Interviewer: The target is barstar, with this sequence: MPADDQVDAVVDEVKARGAFPHVLDGSQVRDKVGALEAISAALSFPDYFGGNLDALYDCLRDLSWLQAGEHVLIWVGAEGLRAADPKAFSAIEGTLRDACEAANVARPLSVVFTD

The starting minibinder is: GLSPSEVQDRVFAQAKALLRRAVAAGDAEAFRRELEALLDREMPEPRLAKEREQTRKYLLHLLAKAQQ

Structure prediction before any mutation:
Amino acid sequence: MPADDQVDAVVDEVKARGAFPHVLDGSQVRDKVGALEAISAALSFPDYFGGNLDALYDCLRDLSWLQAGEHVLIWVGAEGLRAADPKAFSAIEGTLRDACEAANVARPLSVVFTD
Amino acid sequence: GLSPSEVQDRVFAQAKALLRRAVAAGDAEAFRRELEALLDREMPEPRLAKEREQTRKYLLHLLAKAQQ
């Protein structure tokens, strides 16, 4: 199955449970800066986003600019970053996991990696 | 040399310390002056202009949030 079909299936599952999917195209993401930009675009971060891991964590726990309800970040092709910059991948994955665990009652966040 | 992102990370840590002191003292104007001085000292190069503006914008956002 092409990777696009896999992504479509995940998106359909997210929508079926009443959640809001946010697709991050990781195909060109190779370092920390690129990853932060891609995450901010996928989740529509405000223009004050600071472009670092502390700011990422704060924004991921906030999400007040989004609709109330569950939000799912679907990171397509995350292996590209892991291979190119494993330190950045580890730090960002950890930040994503910590933010998801920090329980946002109004806007719960989860992350799905595909490919 | 440090990359622009690495410089920004170092400066951001210093700026957050300034913010904590300014919030404790209730002196937002001192923070604004100190932040600009920090950015002028640590990020003077035109090649860091994007990171400098990003840092300024976010720290001012954090100041505003702390005053609520």
């Amino acid at each position: 199955m092409p990777a696009d079909d896999q992504v479509d299936a995940v998106v359909d599952e997210v929508k079926a449970r009443g959640a809001f999917p946010h697709v991050l195209d990781g195909s060109q993401v190779r370092d920390k800066v690129g990853a932060l930009e891609a995450i901010s675009a996928a989740l529509s971060f405000p223009d004050y986003f600071g472009g670092n891991l502390d700011a990422l964590y704060d924004c991921l726990r906030d999400l007040s600019w989004l609709q109330a309800g569950e939000h799912v970040l679907i990171w397509v092709g995350a292996e590209g970053l892991r291979a190119a910059d494993p330190k950045a991948f580890s730090a960002i994955e950890g930040t994503l996991r910590d933010a998801c665990e920090a329980a946002n009652v109004a806007r719960p966040l989860s992350v799905v990696f595909t490919d | 040399g440090l990359s622009p992102s690495e410089v920004q990370d170092r400066v951001f840590a210093q700026a957050k310390a300034l913010l904590r002191r300014a919030v404790a003292a209730g002196d937002a104007e001192a923070f604004r002056r100190e932040l600009e001085a920090l950015l002028d000292r640590e990020m003077p190069e035109p090649r860091l202009a994007k990171e400098r503006e990003q840092t300024r914008k976010y720290l001012l956002h954090l100041l505003a949030k702390a005053q609520q």

All structures and binding effects here are computed predictions, not measurements.

How does the binder fare with Phe12→Tyr and Gln54→Thr?

Designer: Predicted binding is weaker. Originally, binder Phe12 rests against target Asn52 and Asp54, and binder Gln54 against target Gly50. This candidate cannot be placed reliably on barstar, so the cause is unclear. The starting sequence remains the working design.

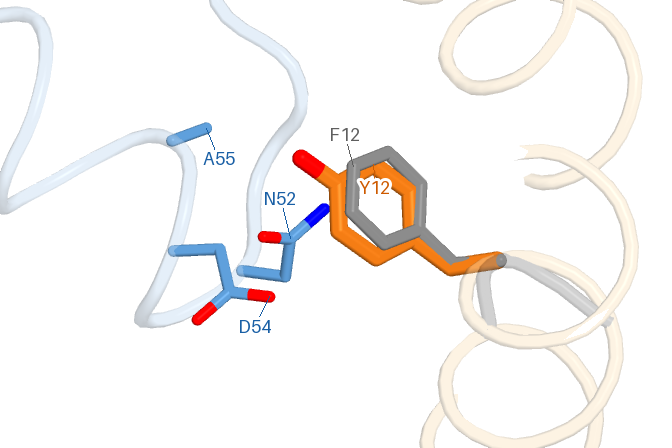
Phe12→Tyr overlaid on the earlier pose near target Asn52, Asp54 and Ala55, with the old side chain gray, the new one orange and target residues blue. Dashes in these pictures mark polar contacts in a single prediction; only those that persist from model to model count as bonds in the text.

Interviewer: What about Gln8→His with Lys16→Leu?

Designer: Predicted affinity falls, and no dependable pose emerges. Binder Gln8 only grazes target Gly50 and Gly51, while binder Lys16 forms a salt bridge with target Asp54. Leucine cannot pair charges, which may contribute.

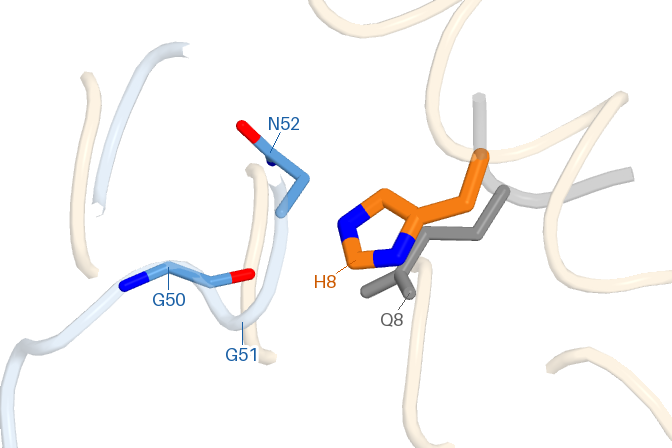
Gln8→His near target Gly50, Gly51 and Asn52.

Interviewer: And Gln54→Leu with Tyr58→His?

Designer: Predicted binding is much stronger. Binder Leu54 lies against target Gly50, as glutamine does. Binder His58 keeps tyrosine's packing with target Gly50 and Ala55 and its hydrogen bond to target Asp58, but trades packing against target Tyr48 and Phe49 for hydrogen bonds to the backbone of Tyr48 and Gly50. A compact ring with two nitrogens plausibly suits this loop's exposed backbone.

Elsewhere, binder Phe12 reaches target Ala55, binder His61 hydrogen-bonds to target Tyr48, and binder Lys65 pairs with target Asp62. Both mutations enter the working design.

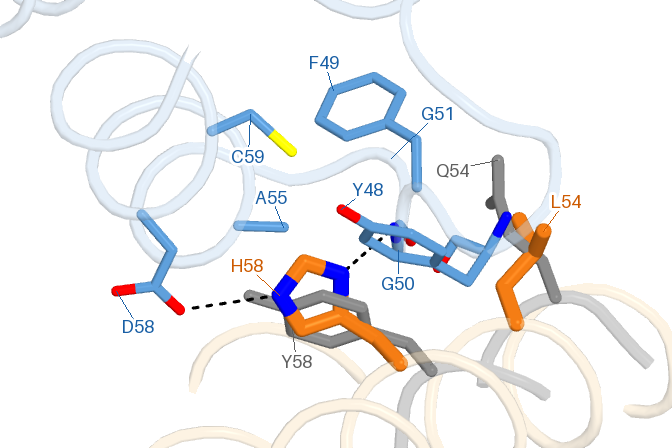
Tyr58→His and Gln54→Leu with target Tyr48, Phe49, Gly50, Ala55 and Asp58.

Interviewer: What happens with Ala17→Glu and Glu51→Gln?

Designer: Predicted affinity rises, and both are carried forward. Neither position touches barstar steadily, before or after. Binder Asp9 gains a hydrogen bond to target Asn52, but the contacts don't show how either mutation helps.

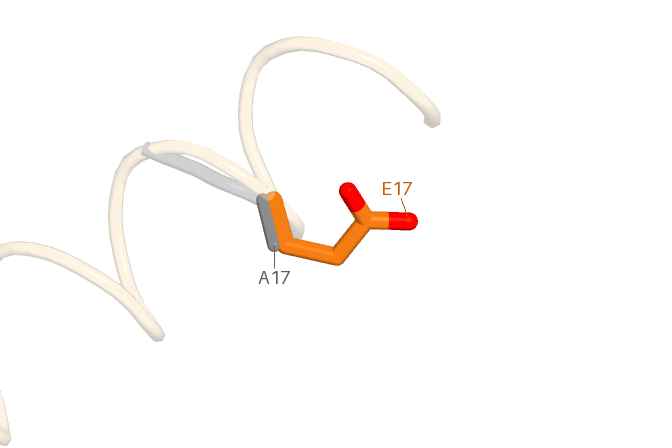
Ala17→Glu, with no target residue near enough to draw.

Interviewer: How about Lys16→Arg and Leu54→Ser?

Designer: The calculation disfavors them. Binder Lys16 now pairs with target Asp58, and arginine preserves that bridge. Binder Ser54 still meets target Gly50 and adds a hydrogen bond to its backbone. That bond may not repay the loss of leucine's nonpolar surface, though arginine could also be responsible.

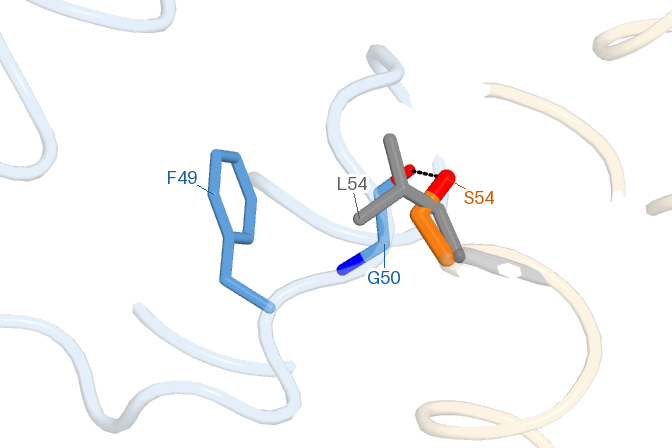
Leu54→Ser beside target Phe49 and Gly50.

Interviewer: What does Phe12→Tyr do alongside Lys50→Phe?

Designer: Predicted affinity falls sharply. Binder Tyr12 keeps phenylalanine's packing and hydrogen-bonds to target Asp58, while binder His58 loses its bond to that residue, suggesting competition. Binder Asp9 also loses its bond to target Asn52. At binder position 50, a faint contact with target Glu37 disappears.

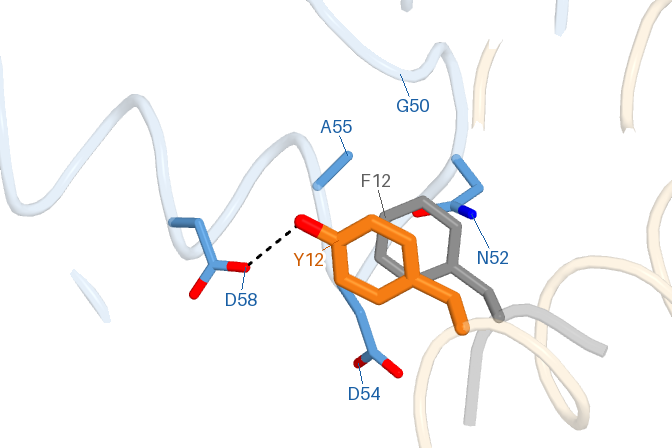
Phe12→Tyr among target Asn52, Asp54, Ala55 and Asp58.

Interviewer: And His58→Phe with His61→Tyr?

Designer: Predicted binding is far weaker. Binder Phe58 packs against target Tyr48, Phe49, Ala55 and Cys59 but makes none of histidine's hydrogen bonds. Binder Tyr61 stays against target Tyr48, its hydrogen bond moving to target Asp62. Binder Gln8 and Asp9 lose their bonds to target Gly50 and Asn52, respectively. Extra packing seems a poor substitute for this polar network.

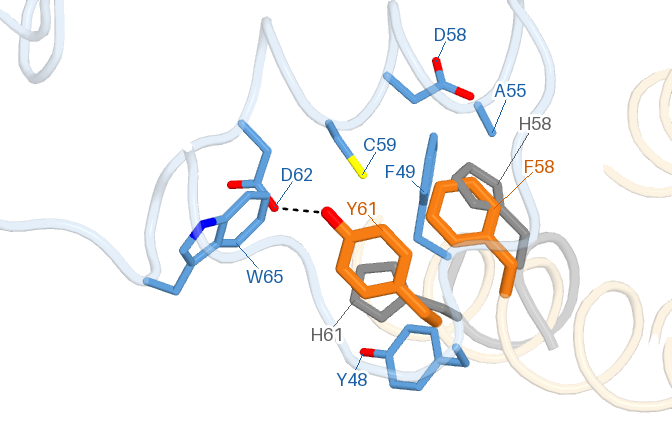
His58→Phe and His61→Tyr with target Tyr48, Phe49, Ala55, Asp58, Cys59 and Asp62.

Interviewer: What comes of Asp9→Asn and Leu54→Asn?

Designer: They are strongly disfavored by the calculation, with no trustworthy pose. Binder Asp9 bridges to target Lys32 and bonds to target Asn52, while binder Leu54 covers target Gly50. A charge and a nonpolar side chain go together, so either could matter.

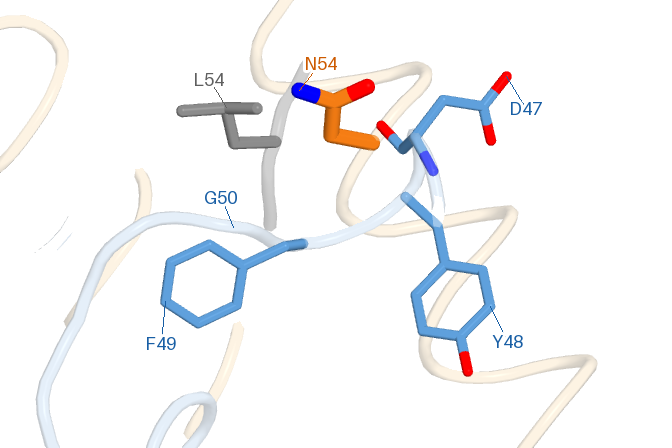
Leu54→Asn near target Asp47, Tyr48, Phe49 and Gly50.

Interviewer: How do Leu48→Phe and Leu54→Gln fare?

Designer: Predicted binding is weaker. Binder position 48 has no steady target contact either way, and binder Gln54 still meets target Gly50. Binder Lys50 gains a salt bridge to target Glu37, but binder Asp9 loses its bond to target Asn52. Leucine may suit the glycine's flat surface better than a polar amide does.

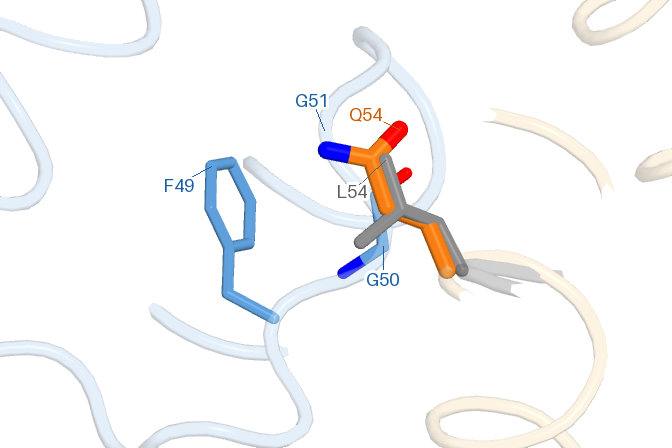
Leu54→Gln beside target Phe49, Gly50 and Gly51.

Interviewer: What about Lys50→Arg with Lys65→His?

Designer: Predicted affinity falls. Binder Arg50 turns a glancing contact with target Glu37 into a salt bridge, while the shorter, mostly neutral His65 loses the bridge to target Asp62. The lost pairing seems the more valuable.

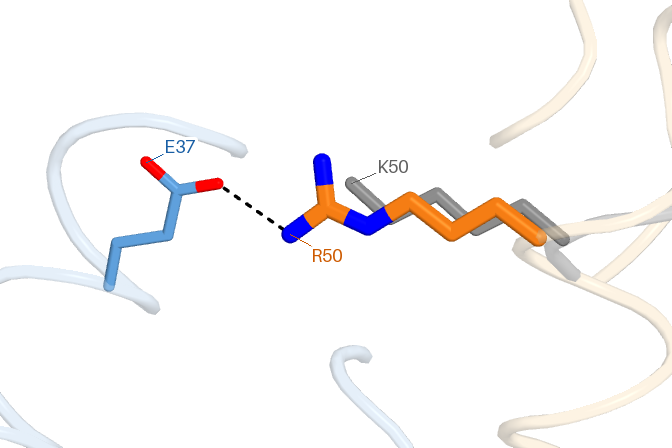
Lys50→Arg with target Glu37.

Interviewer: And Pro4→Asp with Leu54→Gln?

Designer: Predicted binding is much weaker. Neither residue at binder position 4 contacts barstar steadily, and binder Gln54 remains against target Gly50. Binder His58 gains packing with target Tyr48 but loses its bond to target Asp58, and binder Asp9 loses its bond to target Asn52. Those losses may explain the drop, though neither mutation is isolated.

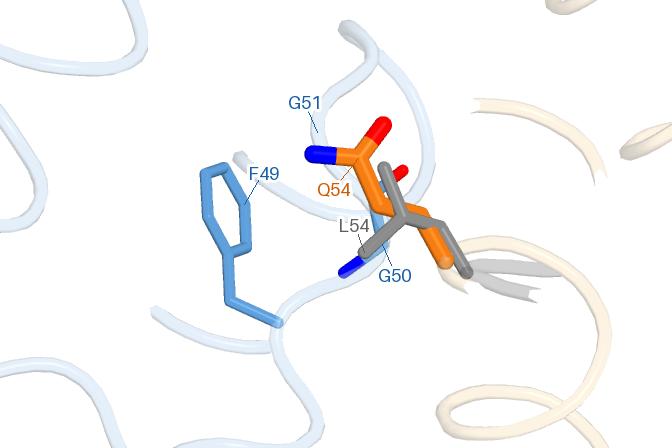
Leu54→Gln near target Phe49, Gly50 and Gly51.

Interviewer: What happens with Asp9→Leu and Leu54→Phe?

Designer: Predicted affinity falls steeply, and the binder's placement becomes uncertain. Leucine cannot reproduce aspartate's polar contacts with target Lys32 and Asn52, and phenylalanine may be too bulky beside target Gly50.

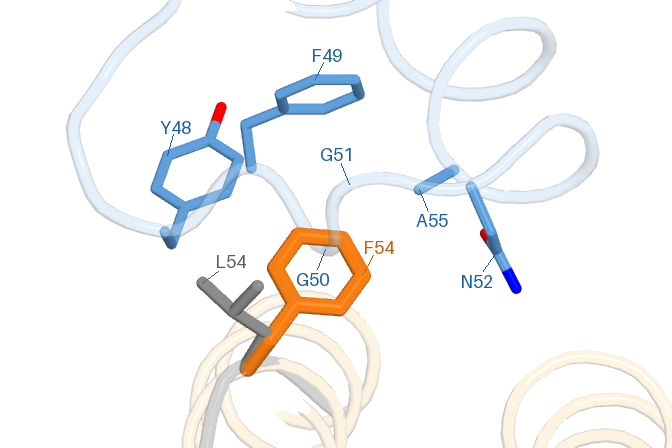
Leu54→Phe overlaid on the earlier pose near target Tyr48, Phe49, Gly50 and Asn52.

Interviewer: How about Ser5→Tyr and His58→Leu?

Designer: The calculation heavily disfavors this candidate and finds no reliable pose. Binder Ser5 hydrogen-bonds to target Lys32, where tyrosine may fit poorly. Leucine also lacks the nitrogens through which binder His58 bonds to the target's loop and Asp58.

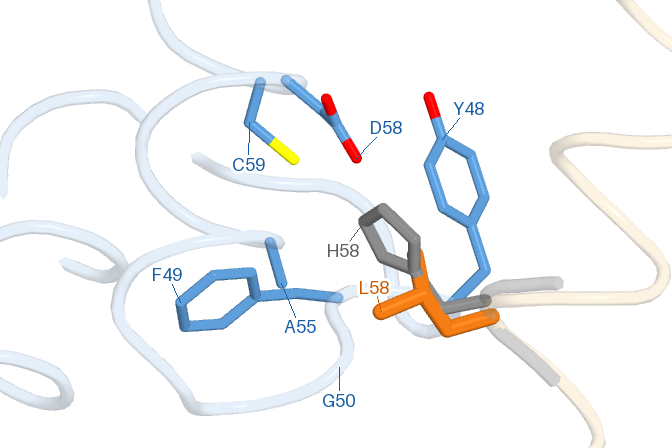
His58→Leu overlaid on the earlier pose near target Tyr48, Gly50, Ala55 and Asp58.

Interviewer: What do Ser5→Asp, Leu35→Phe and Leu62→Gly do?

Designer: Predicted binding is stronger, and all three join the working design. Binder Asp5 gives up serine's bond to target Lys32 and merely brushes target Val33. Binder position 35 still makes no steady contact, and binder Gly62 loses leucine's light touch on target Asp58. Binder Asp9 even loses its bridge to target Lys32. The contacts don't explain this gain.

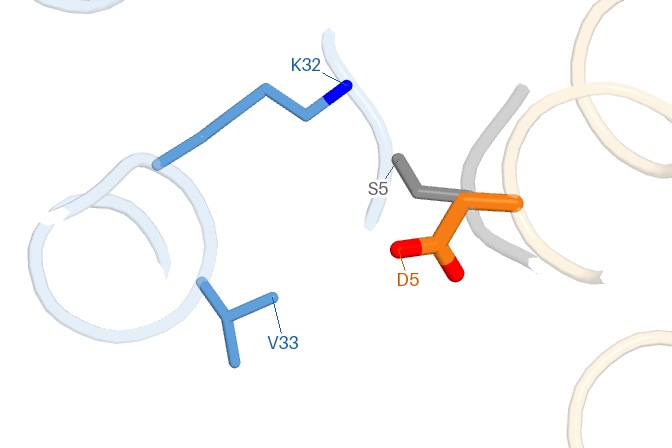
Ser5→Asp beside target Lys32 and Val33.

Interviewer: And Gln8→Asn, Phe12→His and His61→Leu?

Designer: Predicted affinity falls a long way, leaving no dependable pose. Binder Gln8 bonds to the backbone of target Gly50 and lies against target Asn52, a reach asparagine may lack. Binder His12 offers less nonpolar surface than phenylalanine, and binder Leu61 cannot keep histidine's bond to target Tyr48. Any of these could contribute.

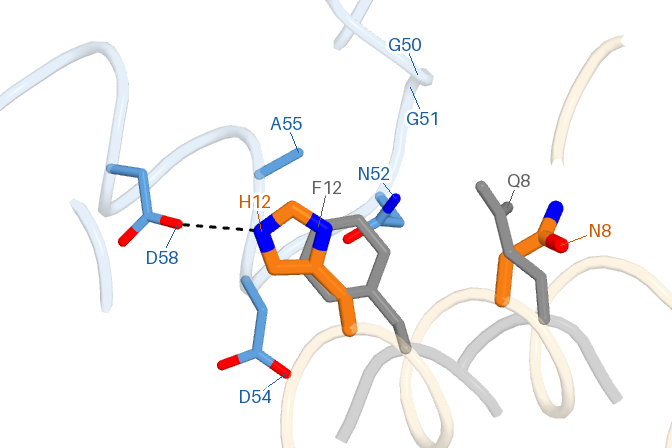
Phe12→His and Gln8→Asn near target Gly50, Asn52, Asp54 and Ala55.

Interviewer: What about Gln8→Phe, Gln14→Arg and His58→Arg?

Designer: They are strongly disfavored by the calculation, and the pose is unresolved. Binder Gln14 has no steady contact to lose, but binder Phe8 cannot make glutamine's bond to target Gly50. Arginine's charge might suit target Asp58, yet its length may not fit histidine's site.

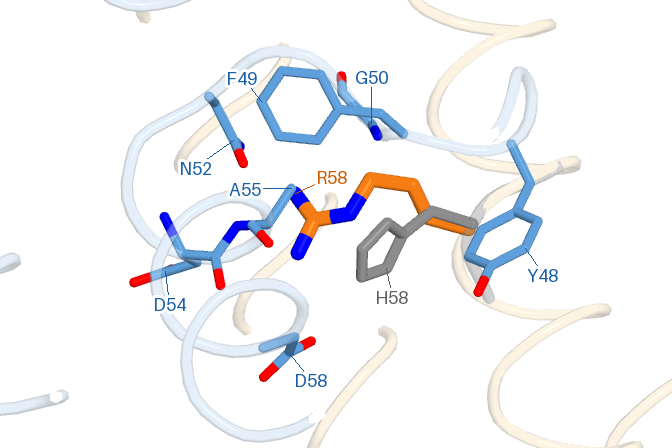
His58→Arg overlaid on the earlier pose near target Tyr48, Gly50, Asp54 and Asp58.

Interviewer: How do Gln8→Thr and Lys65→Ser fare?

Designer: Predicted binding is far weaker. Binder Thr8 loses the bond to target Gly50 and only skims target Asn52, while binder Ser65 loses the bridge to target Asp62. Binder Asp9 regains its bridge to target Lys32 but loses its bond to target Asn52. Both replacements look too short to reach their partners.

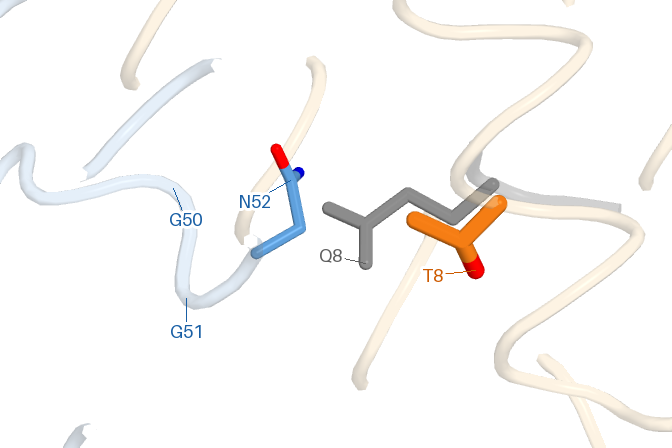
Gln8→Thr near target Gly50, Gly51 and Asn52.

Interviewer: Which design comes out best overall?

Designer: The one carrying Ser5→Asp, Ala17→Glu, Leu35→Phe, Glu51→Gln, Gln54→Leu, Tyr58→His and Leu62→Gly. Its predicted binding is much stronger than the starting design's, and its interface is modelled with confidence.

Its sequence is: GLSPDEVQDRVFAQAKELLRRAVAAGDAEAFRREFEALLDREMPEPRLAKQRELTRKHLLHGLAKAQQ

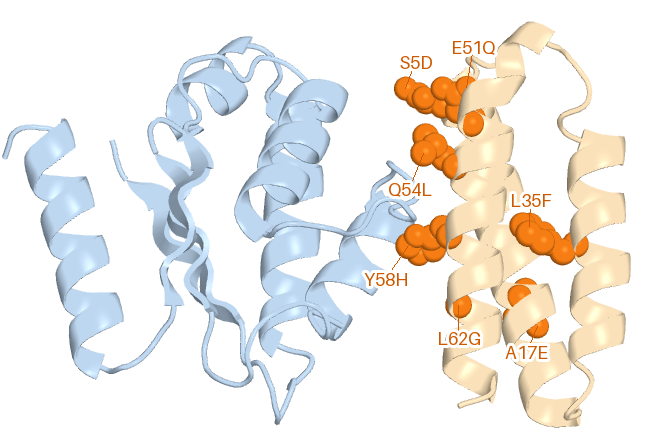
The final complex, with barstar pale blue, the binder pale orange and side chains that differ from the start as orange spheres.

Interviewer: So what does barstar want from a binder?

Designer: The predictions favor hydrogen bonds and close packing along the target's loop from Tyr48 to Asn52, with positive charges facing the neighboring acidic helix.

On the binder's third helix, that means a compact polar ring, His58, bonding to the loop's backbone and target Asp58, and a medium-sized nonpolar side chain, Leu54, over target Gly50. Binder Lys57 and His61 pack against target Tyr48, the histidine also hydrogen-bonding, and binder Lys65 pairs with target Asp62.

On the binder's first helix, Gln8 and Asp9 supply hydrogen bonds to target Gly50 and Asn52, respectively. Binder Phe12 lays a nonpolar ring across target Asn52, Asp54 and Ala55, and binder Lys16 pairs with target Asp58.

In the binder, the predictions disfavor replacing His58, putting polar or aromatic residues at 54, making the ring at 12 more polar, shortening Gln8, or removing the charge at 9, 16 or 65. A salt bridge to target Glu37 rescues neither candidate that gains it. Because every candidate combines mutations, each single-position preference remains an inference.